Mutating a minibinder against an Enterobacter tail fiber assembly protein

The binder covered a patch of loops and strands on a tail fiber assembly protein from Enterobacter, where nonpolar side chains lay among basic residues and exposed backbone. All structures here were predicted, and all changes in binding were computed from them rather than measured.

Target sequence (possibly a single domain): MGYVYRPLTGGFYSDELEDEYRKSGTWPGFYVRVTDDDYKLLMNGQQNGKMIVPGKVPGKGLYPVLQDRPAVTGGKDAVANAEYDKIWRLSYATAAIAPLQDAVDIDEATEEERNLLLSWKKYRVALNRVDTSKAPAIEWPEKPSS

Starting binder, 84 residues: SNDPNQPGLSIEELILGLAIDVYGKKNVSKLVTKEEIESFVKQAKNDIEKSLELLFKFLSKDVKADPKLIKRAYDIAKMLKELQ

Backbone model:
Amino acid sequence: MGYVYRPLTGGFYSDELEDEYRKSGTWPGFYVRVTDDDYKLLMNGQQNGKMIVPGKVPGKGLYPVLQDRPAVTGGKDAVANAEYDKIWRLSYATAAIAPLQDAVDIDEATEEERNLLLSWKKYRVALNRVDTSKAPAIEWPEKPSS
Amino acid sequence: SNDPNQPGLSIEELILGLAIDVYGKKNVSKLVTKEEIESFVKQAKNDIEKSLELLFKFLSKDVKADPKLIKRAYDIAKMLKELQ
């Protein structure tokens, strides 16, 4: 049991939902399998202000790892870092939304999936409204739980 | 088709996976064959970055993809080349 990580977009997909994702054509093309234990460590690190990025882990390919956020002094560098961060967060949200939206589109979504979809869409709307020109003083919206 | 947790994936499998992510599985399946992918890898002399470039140029003739995803895919291919 575990998750797959898509380095292209930074998204995580549950192995338990693989069949549903494949039926909707949204299962990742290039991915790395991640254990439940490592997934929990990665999510905890992200909540504590670290970034999840593709690692160069010998024997594991581009296995996701935690990375400290770059130290920035403000100005254009801080804005550029915030813009990259926003792109990654938006990509993650889009990857989480896609399979849920597909389930809704084919009228096979559960009520829980519809509620989760709404939460992710609200999160993505909040992300799009983030003004990166105010970097490094940015308050990022919280991801939906799960 | 090898499990990515088993990092013996061929260059063909890697660039196919990235193409699916960027252009969509349906488009890739309709537009390119396994033999064509193998030809791109051979033409590129097993260089994953050049192999991906050939494949993406081929697919882009018929399907437009997000330029940011295309660039990200090239960045991923660079990381994979540096790893191996």

In binder helix 1, Leu14 and Leu18 met target Phe30, while Asp21 formed a salt bridge with target Arg6. Binder helix 5 ran from target Leu8 past Leu62 to Lys56. Each variant was made from and compared with the template, the best design so far, and only an improved variant passed its mutations on. Mutations always refer to the binder.

For P4Y with P7Q, predicted binding was lower. Binder loop residue Pro7 had rested against target Gly59 and Lys60, whereas glutamine met target Tyr31 in a shifted pose. Binder position 4 stayed peripheral. Removing both prolines may have loosened the loop.

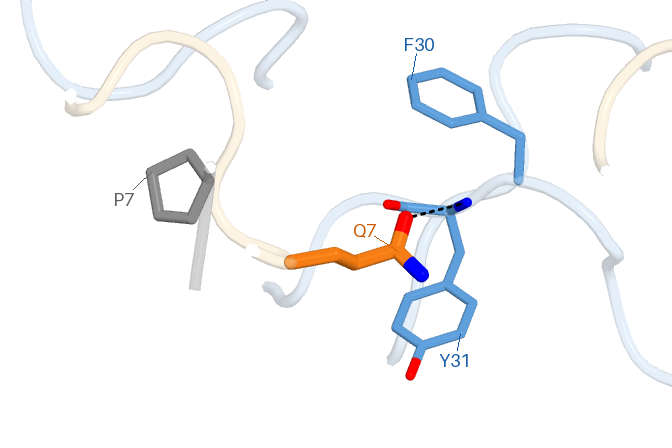
P7Q near target Phe30 and Tyr31, with the old binder laid onto the new pose, the old side chain gray, the new one orange and target residues blue. Only one of the repeated predictions is pictured each time, with dashes for its possible hydrogen bonds; the text goes by what most predictions agree on, which may be fewer bonds.

R72F with M79F was predicted to bind far more loosely, and no reliable pose emerged. In helix 5, binder Arg72 had hydrogen-bonded to the backbone of target Pro7, and binder Met79 had lain against target Pro54, Lys56 and Leu62. Phenylalanine offers neither that hydrogen bond nor methionine's flexibility, so either change could have mattered.

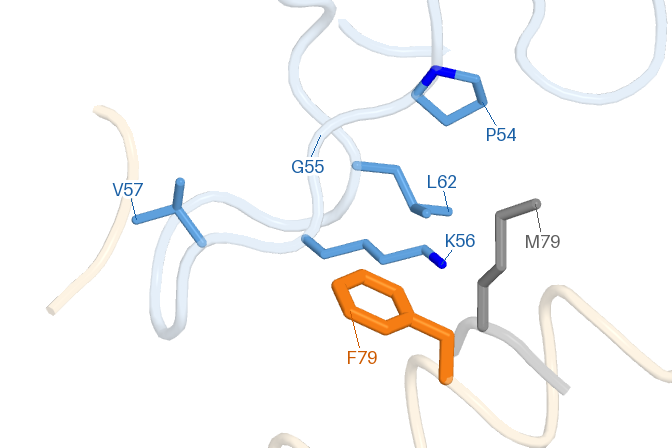
M79F with target Pro54, Lys56 and Leu62.

The model's output for P4Y with I20K was greatly impaired binding, again without a dependable pose. Binder Pro4 had only grazed target Tyr31, but Ile20 in helix 1 had covered target Gly29, which has no charge to complement a lysine.

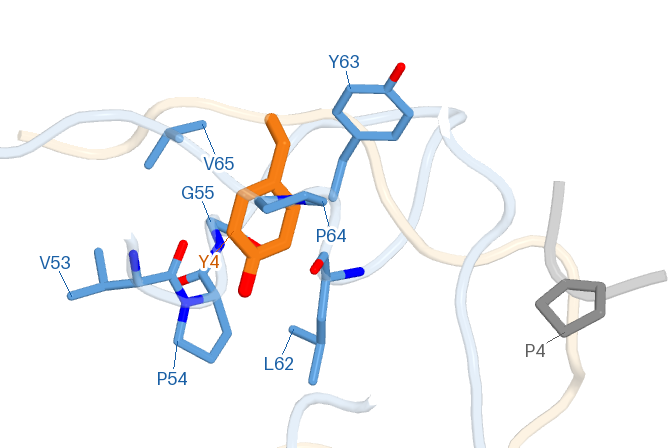
P4Y near target Pro54, Leu62 and Tyr63, with the variant laid onto the earlier pose.

For P4F with R72S, computed binding was lower. The new loop phenylalanine merely brushed target Gly29 and Tyr31. Serine kept the arginine's contact with target Leu8 and hydrogen-bonded to that residue's backbone instead of Pro7's. These small differences did not clearly explain the loss.

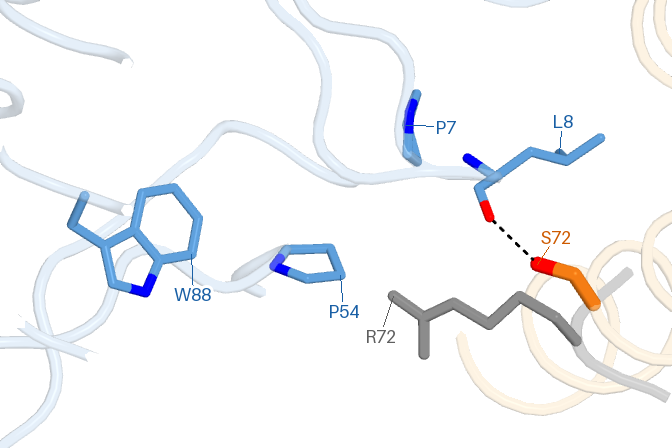
R72S with target Pro7, Leu8, Pro54 and Trp88.

With K45D and A73V, the binder was predicted to hold more tightly, and it became the template. Loop position 45 had no lasting target contact before or after. In helix 5, binder Ala73 had scarcely reached target Leu8, whereas valine sat against it. Fuller nonpolar contact was a plausible cause, though the charge reversal may have contributed.

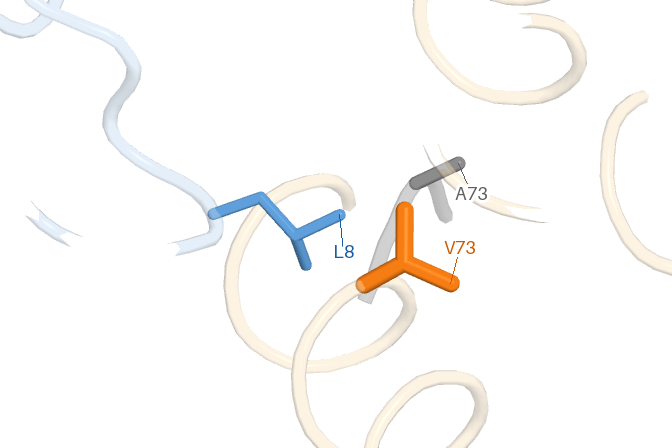
A73V beside target Leu8.

The model returned greatly impaired binding for G17L, L69W and R72S. Binder Leu17 pressed on target Phe30, the tryptophan reached target Thr9 as well as Leu8, and position 72 stayed marginal. Binder Asp21 lost its hydrogen bond to the target Phe30 backbone, and binder Val73 left target Leu8. Added bulk may have displaced both.

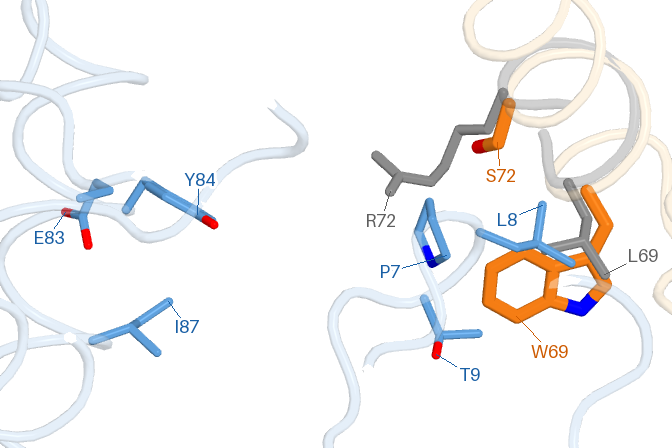
L69W and R72S near target Pro7, Leu8 and Thr9.

For P7A, L69I and L80R, predicted binding was much lower. Binder position 7 lost its faint contact, and Ile69 still met target Leu8. Binder Leu80, in helix 5, had nestled against target Phe30 and Leu62, but arginine only skimmed the latter. A charge probably suited this nonpolar patch poorly.

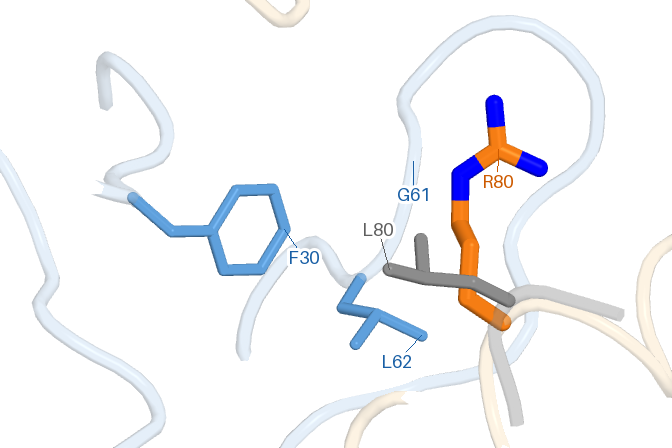
L80R with target Phe30, Gly61 and Leu62.

I20F with L83N was expected to bind more loosely. The phenylalanine largely lost isoleucine's contact with target Gly29. Near the end of helix 5, asparagine stayed against target Lys56 and added hydrogen bonds to the target backbone at Gly55, Gly59 and Gly61. These apparently did not offset the losses, which included the salt bridge from binder Glu82 to target Lys56.

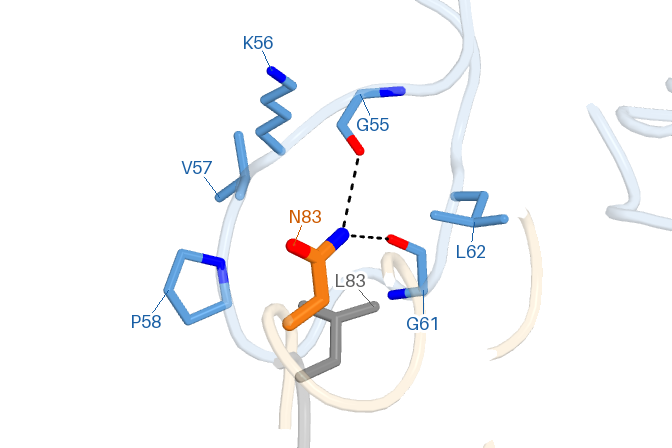
L83N with target Gly55, Lys56 and Gly61.

The model's output for P4Q, L18E and R72K was severely impaired binding, with no trustworthy pose. Binder Pro4 and Arg72 had little or no target contact in this template, whereas Leu18 lay against target Phe30. Placing a carboxylate against that ring seemed the likeliest cost.

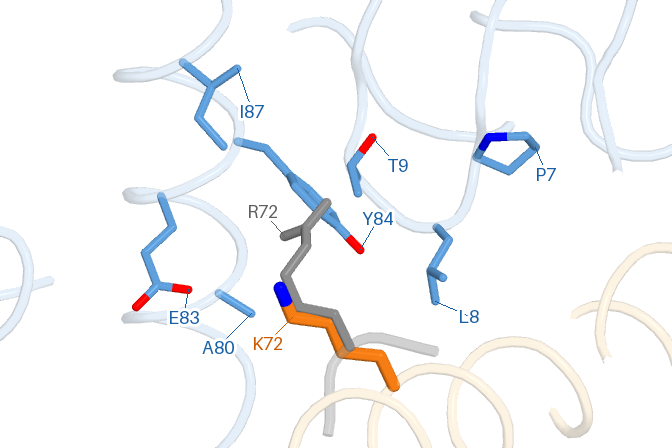
R72K near target Leu8, Thr9 and Tyr84.

For N5Q with R72I, computed binding was much lower. Binder loop position 5, previously free, just reached target Arg33. Isoleucine engaged target Leu8 and Tyr84 where arginine's contact had been light, but binder Val73 lost target Leu8 and binder Asp21 fitted less closely against target Arg6. The new contacts may have come at the expense of better ones.

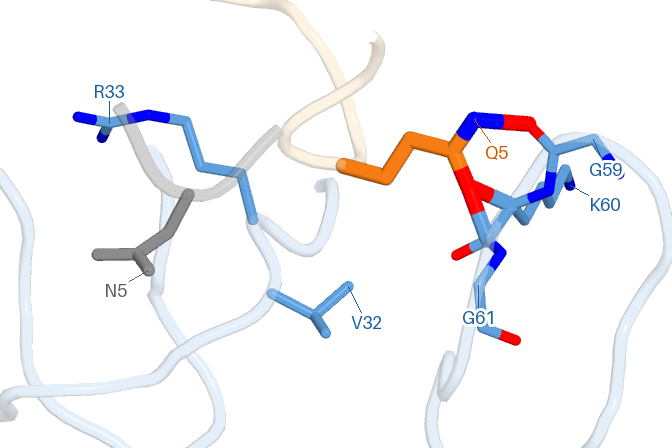
N5Q near target Val32, Arg33 and Lys60, with the old binder laid onto the new pose.

With N2Q and I20Y, the binder was predicted to hold more loosely. Its loop position 2 remained unengaged, and tyrosine covered target Gly29 as isoleucine had. Neighboring binder Asp21 lost its close fit to target Arg6, perhaps to accommodate the ring.

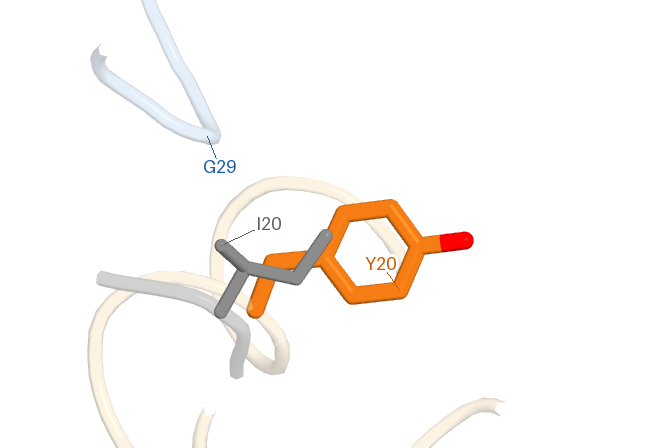
I20Y beside target Gly29.

The model returned essentially unaltered binding for N5I, V73A and M79K, so the template stayed. The isoleucine grazed target Gly61, the alanine largely released target Leu8, and the lysine kept target Leu62 but lost Pro54 and Lys56. Meanwhile binder Gln6 settled against target Phe30 and Gly61 and hydrogen-bonded to the Leu62 backbone, possibly compensating.

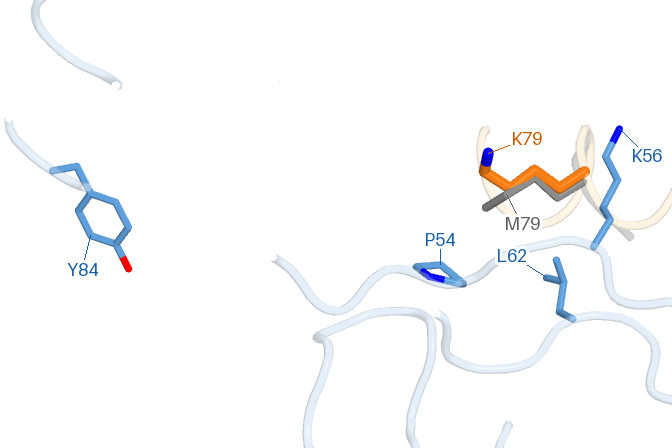
M79K with target Pro54, Lys56 and Leu62.

For I76W with M79Y, predicted binding was lower. In helix 5, tryptophan added target Leu8 and Pro54 to isoleucine's partners, Pro7 and Leu62, while tyrosine retained only target Lys56. Binder Val73, Leu80 and Glu82 all lost interactions, suggesting that the rings crowded the helix face.

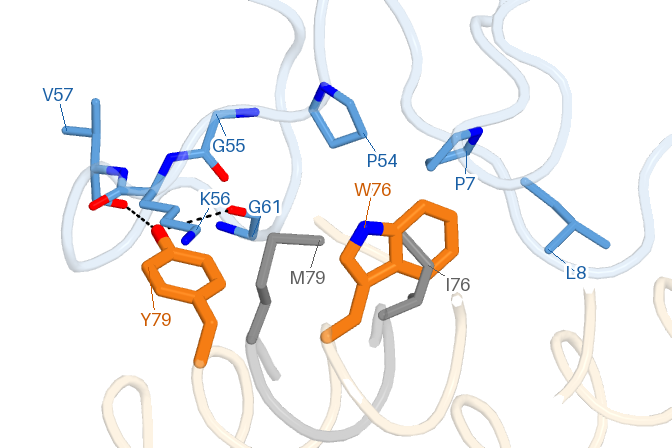
I76W and M79Y with target Pro7, Leu8, Pro54 and Lys56.

L14M with I76L was predicted to bind more tightly and became the template. Methionine preserved the contact with target Phe30. Leucine reached target Pro7, Leu8, Pro54 and Leu62, as tryptophan had, but without the neighboring losses. Its shape may have fitted better, although neither mutation was tested alone.

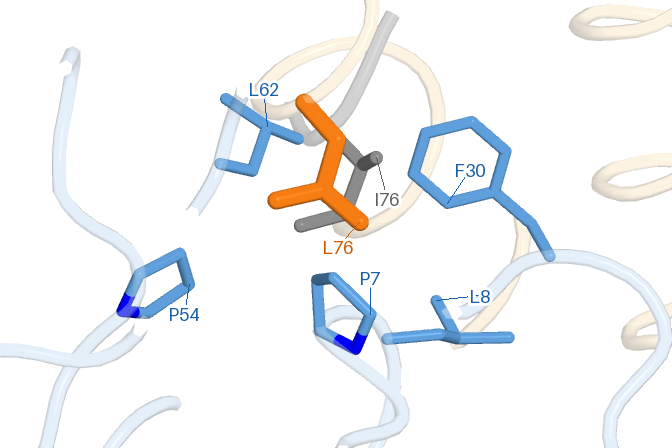
I76L with target Pro7, Leu8, Pro54 and Leu62.

The model's output for N5F with R72W was impaired binding. In this template, binder Asn5 had hydrogen-bonded to the backbone of target Gly29 and lain against Phe30 and Tyr31, but phenylalanine only brushed target Gly61. Tryptophan kept target Leu8, adding Pro54 and hydrogen bonds to the target backbone. The loop's losses may have outweighed those gains.

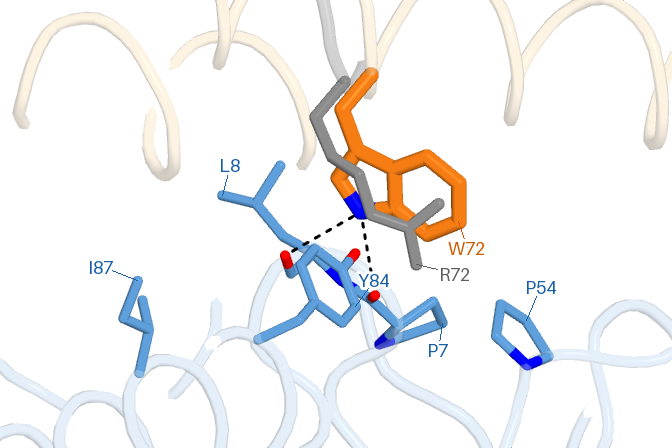
R72W with target Pro7, Leu8 and Pro54.

For D3S, M14I and K68A, predicted binding was higher, and all three entered the template. In the loop, serine gave up the aspartate's interactions with target Tyr31 and Arg33, including a salt bridge. Isoleucine kept target Phe30, and binder position 68 in helix 5 stayed off the interface. Binder Gln6 moved from target Arg33 to Phe30, Gly61 and the Leu62 backbone. That may have helped, though similar contacts had appeared in variants that did not improve.

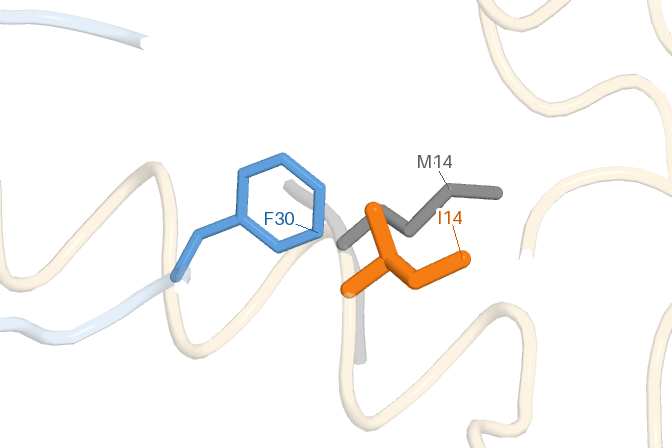
M14I beside target Phe30.

With V73I and L80F, the binder was expected to hold far more loosely. Isoleucine still met target Leu8, and phenylalanine touched target Phe30 as well as Leu62. However, binder Gln6 lost its hold on target Phe30, Gly61 and Leu62, perhaps because the ring competed for the same space.

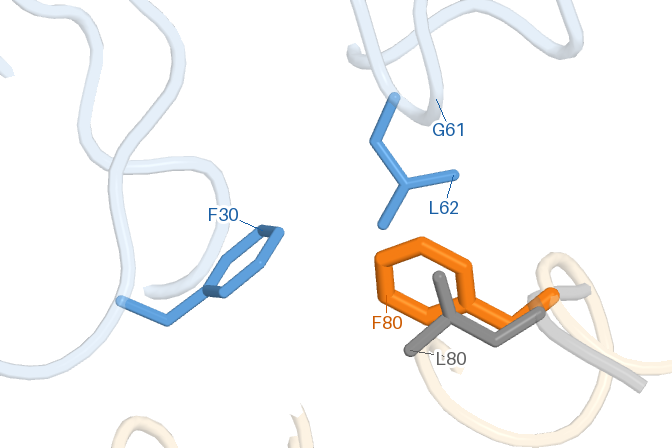
L80F with target Phe30, Gly61 and Leu62.

The model returned greatly impaired binding for V73S with L80R. Firm contacts with target Leu8 and Leu62, respectively, became glancing ones, and binder Gln6 again came away. Polar side chains were probably poor partners for these leucines.

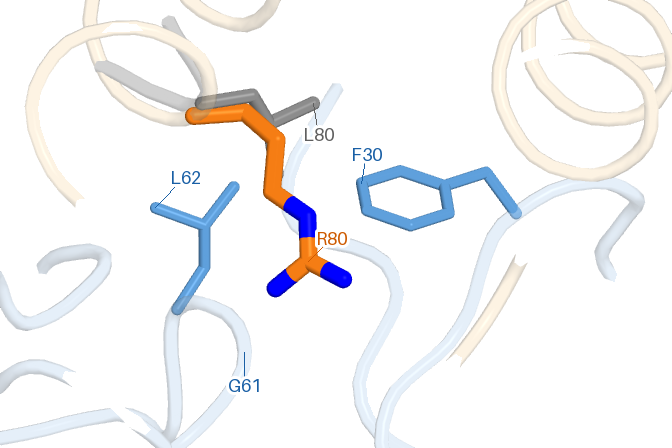
L80R near target Phe30, Gly61 and Leu62.

For Q6L with G17L, computed binding was much lower. Binder Leu6 kept none of glutamine's contacts. Binder Gly17 had shared a backbone hydrogen bond with target Phe30, which leucine traded for nonpolar contact with target Gly29 and Phe30. Binder Leu9, Ile20 and Asp21 also lost contacts, as though the side chain propped helix 1 away.

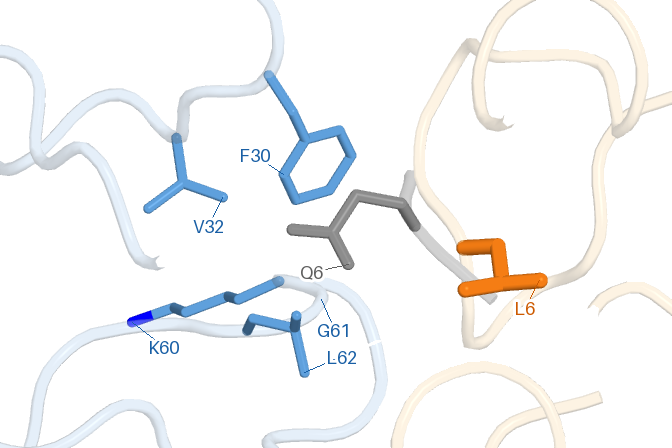
Q6L with target Phe30, Gly61 and Leu62.

The best design carried D3S, L14I, K45D, K68A, A73V and I76L. It had a confidently modelled interface and was predicted to bind far better than the starting binder.

Final sequence: SNSPNQPGLSIEEIILGLAIDVYGKKNVSKLVTKEEIESFVKQADNDIEKSLELLFKFLSKDVKADPALIKRVYDLAKMLKELQ

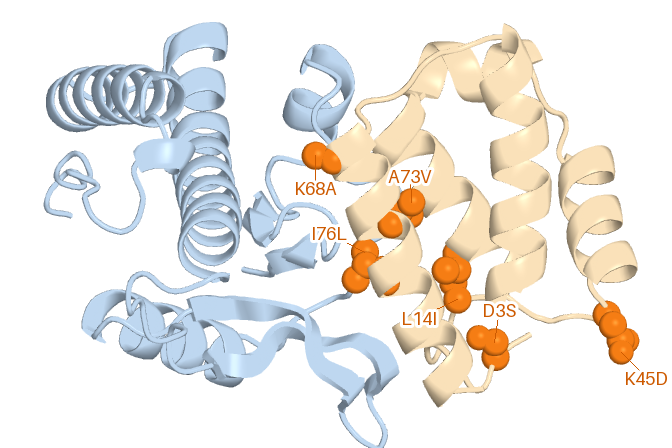
The final complex, with the target pale blue, the binder pale orange and side chains that differ from the start as orange spheres.

Because mutations always came in groups, preferences at single positions remained inferences. The predictions favored moderately sized aliphatic side chains over the target's nonpolar patch: binder Ile14 and Leu18 on target Phe30, binder Leu69, Val73 and Leu76 around target Leu8, and binder Met79, Leu80 and Leu83 on target Leu62. They also favored a close approach to the backbone of target Gly29 and Phe30, with glycine at binder position 17 and isoleucine at 20.

Around that core, the favored design paired binder Asp21 and Glu82 with target Arg6 and Lys56, and used binder Gln6 and Arg72 to hydrogen-bond to exposed target backbone. The predictions went against variants that replaced binder Arg72, added bulk at position 17, put charge at 18, 20 or 80, or introduced aromatic rings at 20, 69, 76, 79 or 80, even when the larger side chain itself reached more of the target.